A binder for this site on a bacterial HEPN domain-containing protein had to deal with two kinds of chemistry side by side. Exposed leucines offered a nonpolar surface to cover, while lysines, arginines, histidines and threonines presented charges and hydrogen-bonding groups. Burying a nonpolar surface is generally favorable, but a polar group that is stripped of water needs a new partner in return.

The target had this sequence: MLINGYLEKAEKKLEVAKRLLASGDYEDAISRAYYAVYHATQALLLTEGQHAETHKGVVTLFGLLFVKTGKFSKNFGKYLANLKDDRESGDYEVFTYIDEETAQAAMNEATEFIAEAKHYLEKSGFLS

The starting minibinder had this one: SDEDEDDEDEDEDEDELDRLEELVDDIIDKILDALFEKFGDKFTVEQALKVYKMIKAIFKAAQ

Co-folded model of the target and the binder:
Amino acid sequence: MLINGYLEKAEKKLEVAKRLLASGDYEDAISRAYYAVYHATQALLLTEGQHAETHKGVVTLFGLLFVKTGKFSKNFGKYLANLKDDRESGDYEVFTYIDEETAQAAMNEATEFIAEAKHYLEKSGFLS
Amino acid sequence: SDEDEDDEDEDEDEDELDRLEELVDDIIDKILDALFEKFGDKFTVEQALKVYKMIKAIFKAAQ
Repeated sequence: MLINGYLEKAEKKLEVAKRLLASGDYEDAISRAYYAVYHATQALLLTEGQHAETHKGVVTLFGLLFVKTGKFSKNFGKYLANLKDDRESGDYEVFTYIDEETAQAAMNEATEFIAEAKHYLEKSGFLS
Repeated sequence: SDEDEDDEDEDEDEDELDRLEELVDDIIDKILDALFEKFGDKFTVEQALKVYKMIKAIFKAAQ
């Protein structure tokens, strides 16, 4: 229910990110891709009875509860951290340029992350 | 097609309080890294989660 809501929001934001990428709006595409993964991660954290209050907390708790434990490969921790850094570079640095290659890589990482999160939630019995 | 631009999510995480909490989380990361390095397998994920939550609770109480 709440887990499903976070996952649905994640998938919705990923669809927005895809459209922004296709229109050449690379900074906004990365921002939406990160927020898609952010919501997917909150869905995962709820399976462990947790909720992150900060962007850093999302990365820390995912690393601790899902990567360190072996539930997710360390690539997914790297995807989450990279997406957070990419968003921060675009949002806070006036002179940062985001090209198509960087935006496509971020989109690919977000897509893989959400697919794995959905698979985990289904396998573990948290989705209908 | 419904373009759900969820604008309430874009900028809410960037206020001054969020920066302070992010610094605290950064400090927690350094503490956990040191503990895992020092104690290896003797320091567990369950203990790490307890450390994380204890520091967050202390910070929240000090506000």

All structures and binding effects described here were computed predictions, and none was measured in an experiment.

The binder consisted of an acidic N-terminal loop followed by two helices. Helix 1 ran past target T54, K56 and T60 toward L64 and K68, and helix 2 lay against target Q50, L61, L64 and their neighbors. Each round made one swap in the parent sequence, meaning the best design up to that point.

Round 1 tried F36V, which was predicted to be a setback for binding. From helix 1, the phenylalanine had rested against target L64 and K68, whereas valine only grazed K68. A lysine has a sizable nonpolar stem beneath its charge, and the ring had probably covered both that stem and the leucine in a way the shorter valine could not. F36 stayed.

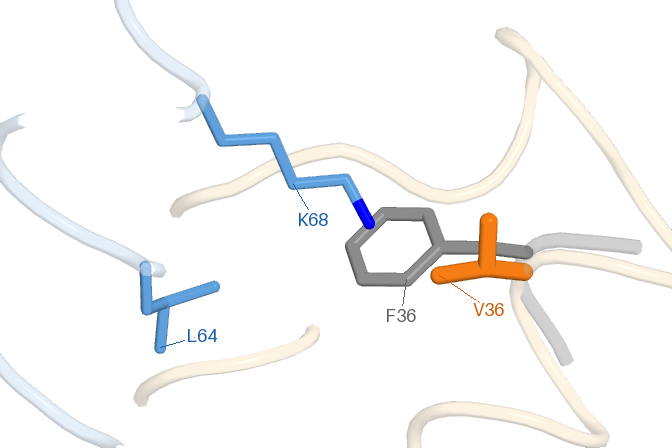
F36V beside target L64 and K68, with the old side chain in gray, the new one in orange and target residues in blue. Dashes in these pictures mark polar contacts in a single prediction; the text goes by what most predictions agree on, which may be fewer bonds.

In round 2, F59Y seemed in the predictions to favor complex formation relative to the parent sequence. Neither ring at this helix 2 position kept up a contact with the target. Elsewhere, binder E22 gained a hydrogen bond to the backbone of target K56, and binder D26 came to lie against the same lysine. The added hydroxyl may have acted indirectly, though the contacts did not show how. F59Y was carried forward.

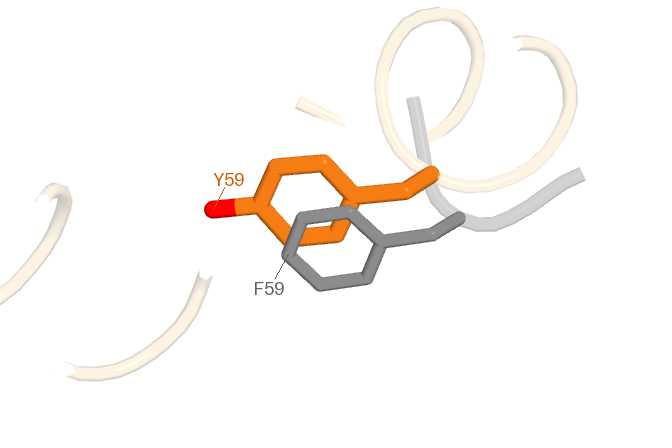
F59Y, with no target residue near enough to be drawn.

The D11I mutant of round 3 was expected to bind the target about as well as the parent sequence. The binder's modelled placement shifted, but neither aspartate nor isoleucine at this loop position had a lasting partner on the target. That may be why such a drastic change in chemistry counted for so little. The swap was not kept.

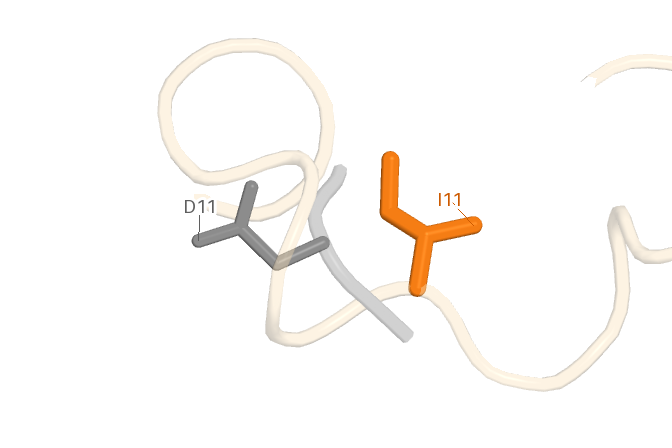
D11I, with the old binder superimposed on the new pose and no target residue within drawing range.

Introduced in round 4, D25S was a large setback for predicted binding. The helix 1 aspartate had hydrogen-bonded to target T54 while nestling against T54 and K56. Serine kept only the contact with K56. The losses spread along the helix, as binder E22 gave up its hydrogen bond to that lysine's backbone and binder D29 no longer packed against the lysine. This suggested that D25 helped to seat its neighbors, and it was retained.

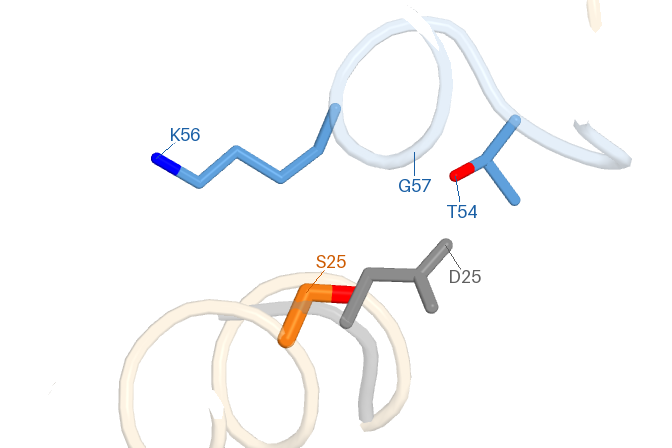
D25S with target T54, K56 and G57.

Relative to the parent sequence, A48I in round 5 was computed to disfavor complex formation strongly. Both alanine and isoleucine touched target L64 from helix 2, but with isoleucine present, binder V45 lost its contact with target K68. Extra hydrophobic bulk helps only where there is room for it, and here the branched side chain plausibly propped the helix away from the surface. Alanine stayed.

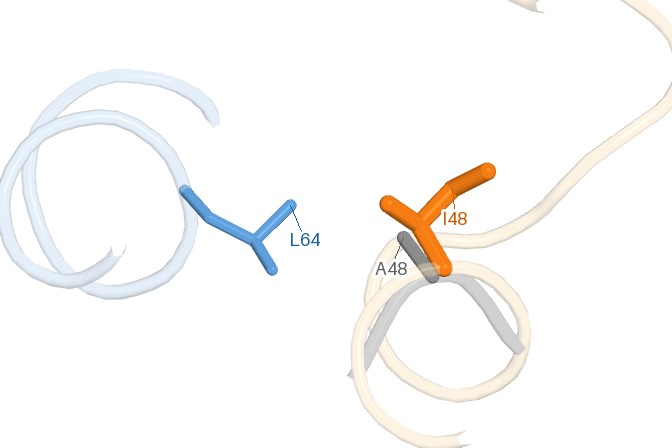
A48I facing target L64.

Round 6 made the E22T mutant, which was expected to bind less avidly than the parent sequence. In helix 1, glutamate had lain against target T54 and H55 and hydrogen-bonded to the backbone of H55 and K56. Threonine held none of these contacts, presumably for lack of reach or of a carboxylate. Binder D26 also slipped off target K56, and a new contact between binder L17 and target T54 evidently did not compensate. The swap was dropped.

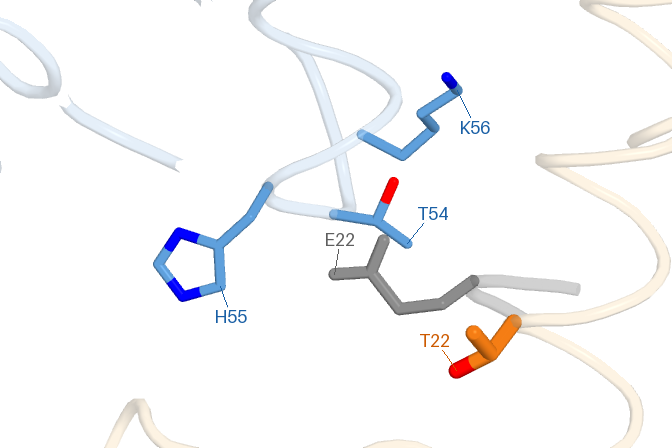
E22T with target T54, H55 and K56.

Round 7 introduced E8I, a neutral change for predicted binding. This loop position had no consistent hold on the target before or after. The binder settled somewhat differently and its D15 picked up a hydrogen bond to target H55, so an added contact did not by itself make a better design. The parent sequence was unchanged.

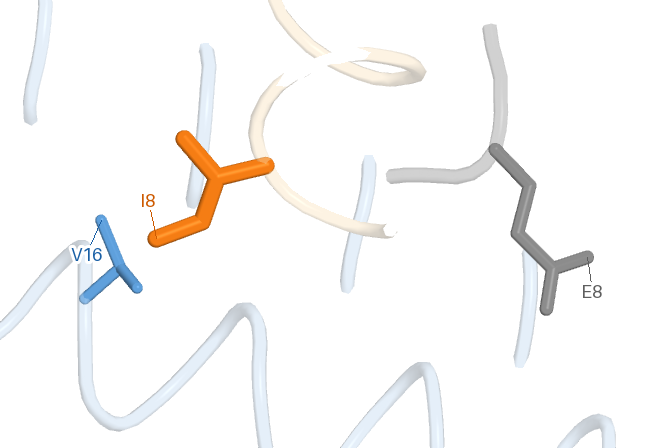
E8I near target V16, with the old binder overlaid on the new pose.

In round 8, Y52M was predicted to disfavor complex formation by a wide margin. The helix 2 tyrosine had spanned target T60 and L61, and methionine reached only L61. The binder also moved on the target, and its L49 parted from target Q50. A broad, rigid ring likely provided a seat that a slender, flexible chain could not, even a hydrophobic one. Y52 was kept.

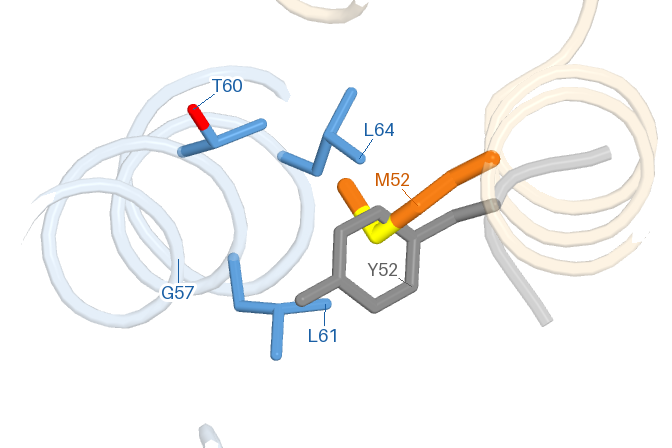
Y52M among target G57, T60, L61 and L64.

The D25N mutant of round 9 was expected to bind far less avidly than the parent sequence. Asparagine has nearly the shape of aspartate but no charge, and it preserved the hydrogen bond to target T54 and the contact with K56. Even so, binder E22 lost its bond to the backbone of target H55, and binder D29 its packing against target K56. A new hydrogen bond from binder D11 to target H39 did not rescue the design. The likely lesson was that negative charge near the lysine mattered beyond the hydrogen bond alone. D25 remained.

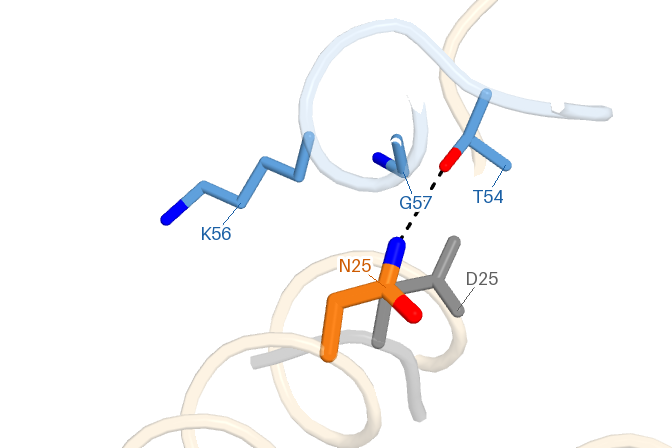
D25N alongside target T54, K56 and G57.

Introduced in round 10, D11E was modelled as neutral for binding. The swap lengthened the loop side chain by one carbon and preserved its charge, and neither version engaged the target steadily. Binder V45 lost a contact with target L64 at no evident cost. The parent sequence stood.

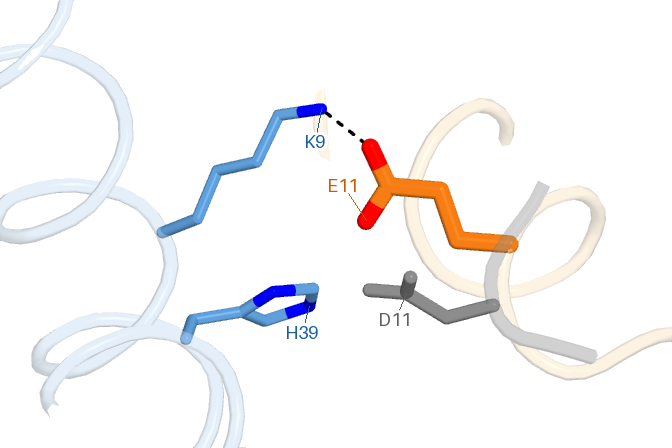
D11E near target K9 and H39, with the old binder superimposed on the new pose.

Relative to the parent sequence, L49I in round 11 was computed to weigh heavily against complex formation. Leucine in helix 2 had leaned on target Q50, whereas isoleucine met target L64 and L65 in a shifted complex. Binder E22 lost its backbone hydrogen bond with target K56 and gained a salt bridge to target K84, close to the like charge of target E88. Binder D26 also left target K56. Moving the side chain's branch point toward the backbone had apparently disturbed the fit of both helices, and the swap was discarded.

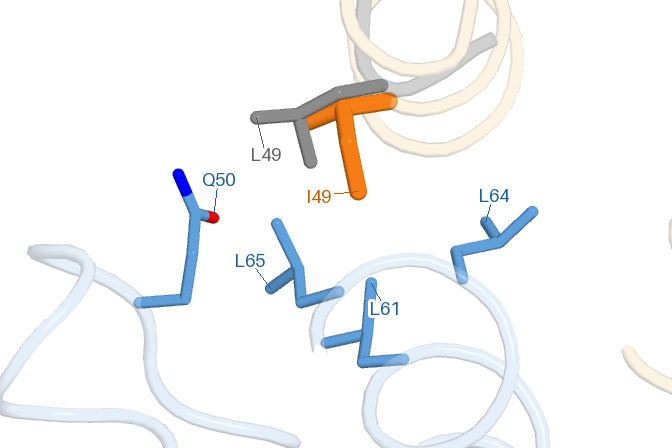
L49I with target Q50, L61, L64 and L65.

Round 12 gave the E8D mutant, which was expected to bind much as the parent sequence did. The shorter acid touched target Y35, where glutamate had found no regular partner. A contact made from a presumably mobile loop may repay little more than the cost of holding that loop still. The swap was not adopted.

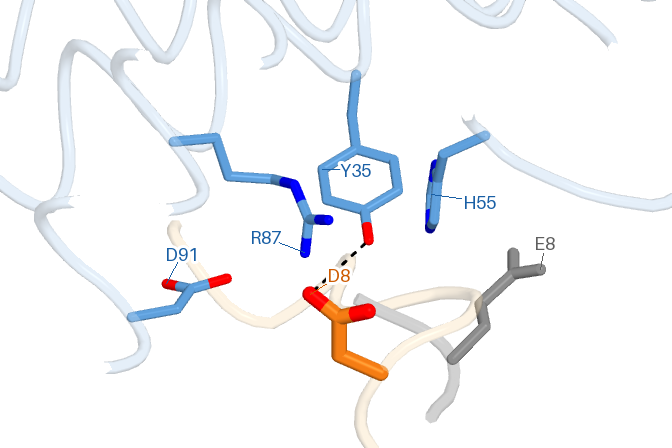
E8D with target Y35, H55, R87 and D91, the old binder overlaid on the new pose.

In round 13, E12Y was a neutral change for predicted binding. Neither glutamate nor tyrosine at this loop position stayed in touch with the target, so the ring seemingly had nothing to cover. The binder kept E12.

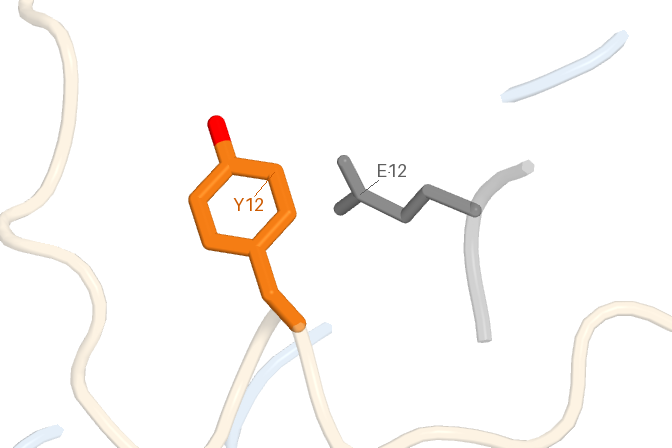
E12Y, with the old binder laid over the new pose and no target residue close enough to show.

The swap in round 14, D4L, seemed in the predictions to leave complex formation unaffected. Near the start of the binder's loop, neither side chain made a persistent target contact, and this one charge among many appeared dispensable. The parent sequence carried on as it was.

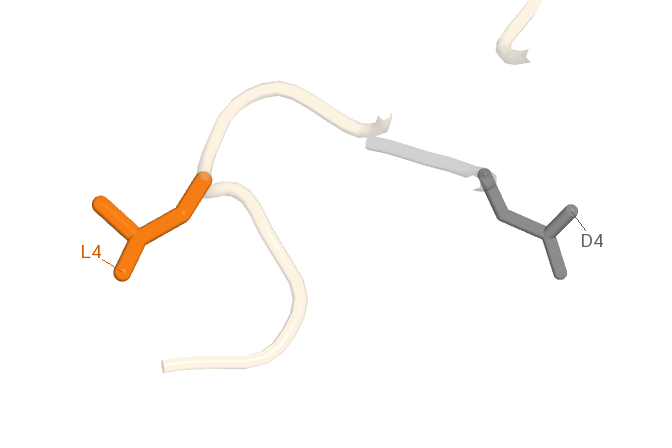
D4L, with the old binder superimposed on the new pose and no target residue near enough to draw.

The D25L mutant of round 15 was predicted to bind much less avidly than the parent sequence. Leucine still touched target K56 but could not hydrogen-bond to T54. Binder E22 lost both of its bonds to the target backbone, instead resting on target K56 and pairing with K84 near the negative E88. With serine, asparagine and leucine all faring badly, position 25 appeared to need its carboxylate, and aspartate stayed.

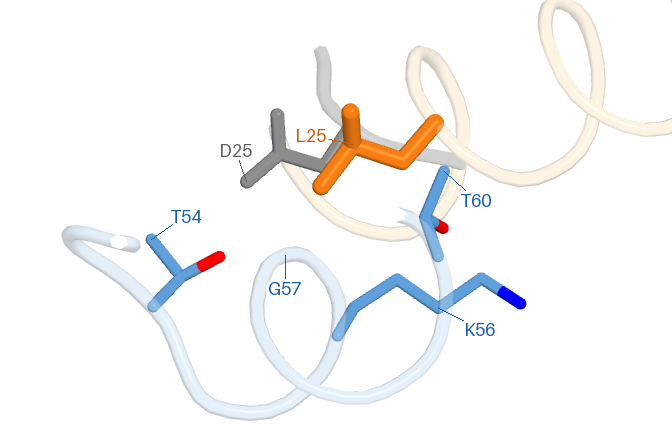
D25L with target T54, K56, G57 and T60.

Introduced in round 16, A48W was a severe setback for predicted binding. Alanine had fitted against target L64, but the tryptophan variant could not be placed reliably on the target, so its contacts could not be interpreted. Together with A48I, the result suggested that this spot had room for only a small side chain. A48 was retained.

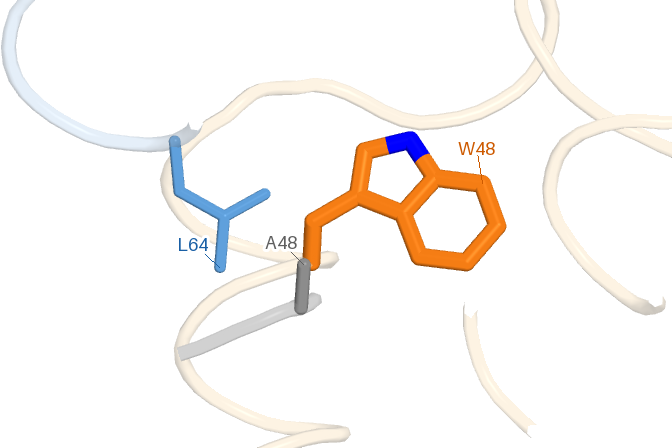
A48W beside target L64.

Relative to the parent sequence, E22L in round 17 was computed to disfavor complex formation. Leucine gave up glutamate's packing on target T54 and H55 and both backbone hydrogen bonds. Binder L17 again met target T54, while binder V45 lost target L64. Polar and nonpolar replacements had now both fallen short, which pointed to the long, hydrogen-bonding acid as the useful feature. E22 stayed.

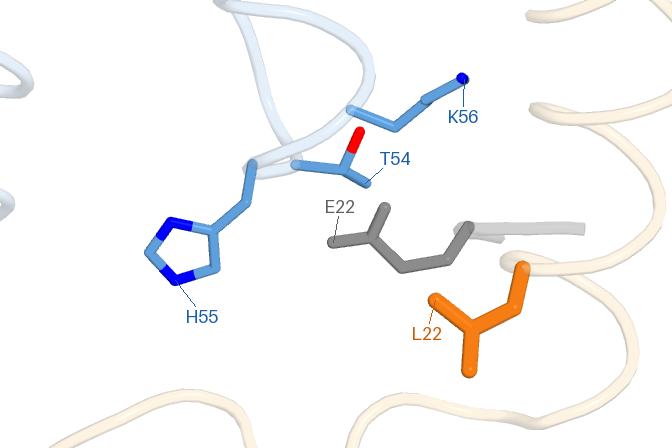
E22L near target T54, H55 and K56.

Round 18 made the D29S mutant, which was expected to bind more avidly than the parent sequence. The helix 1 aspartate had packed against target K56, formed a salt bridge with it and hydrogen-bonded to target T60. Serine only brushed those two residues, so the contacts did not explain the gain. Perhaps removing water from this carboxylate, with binder D25 and D26 close by, had cost more than its bonds returned. D29S was carried forward.

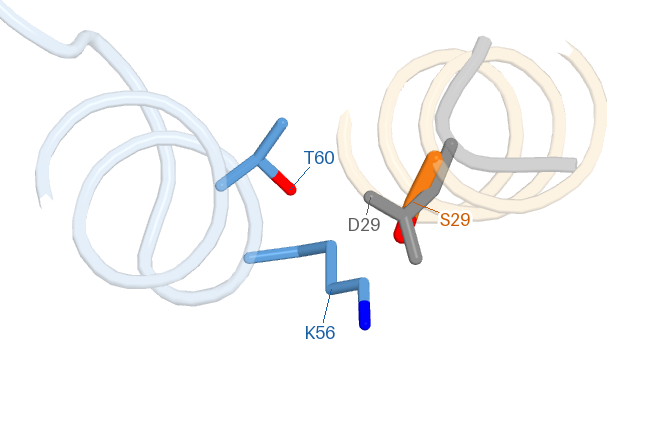
D29S with target K56 and T60.

The best design overall combined F59Y with D29S and was predicted to bind far better than the start. Its sequence was: SDEDEDDEDEDEDEDELDRLEELVDDIISKILDALFEKFGDKFTVEQALKVYKMIKAIYKAAQ

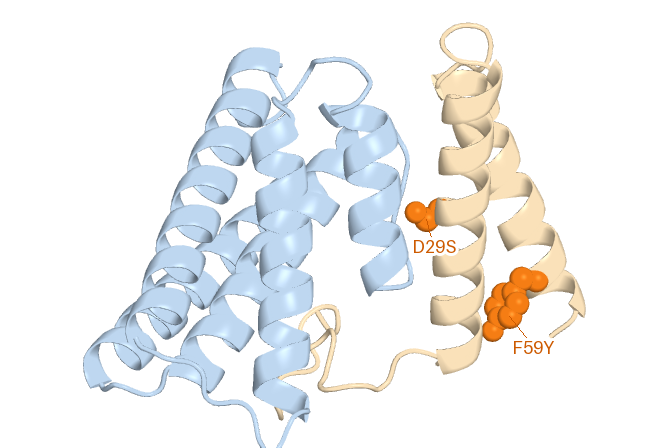
The whole final complex, with the target in pale blue, the binder in pale orange and the side chains changed by F59Y and D29S as orange spheres.

In this confidently modelled complex, binder E22 and D25 held the target stretch from T54 to G57, and binder D26 formed a salt bridge with target K56. Binder F36, V45 and A48 gathered around target L64, while binder Y52 covered target T60 and L61. Binder L49 and K53 met target Q50, and the binder's own K56 and K60 formed salt bridges with target E53.

The predictions thus favored a binder with two anchoring regions. One was acidic, with aspartate at position 25 and glutamate at 22 hydrogen-bonding to the target around T54, H55 and K56. The other was closely fitted and largely nonpolar, with aromatic rings at 36 and 52, a small alanine at 48 and leucine at 49. Serine was preferred to aspartate at 29 and tyrosine to phenylalanine at 59, for uncertain reasons, while the swaps at loop positions 4, 8, 11 and 12 made little difference. The changes to avoid, by these predictions, were removing the acid at 22 or 25, trading the ring at 36 or 52 for a smaller nonaromatic side chain, adding bulk at 48 and moving the branch point at 49.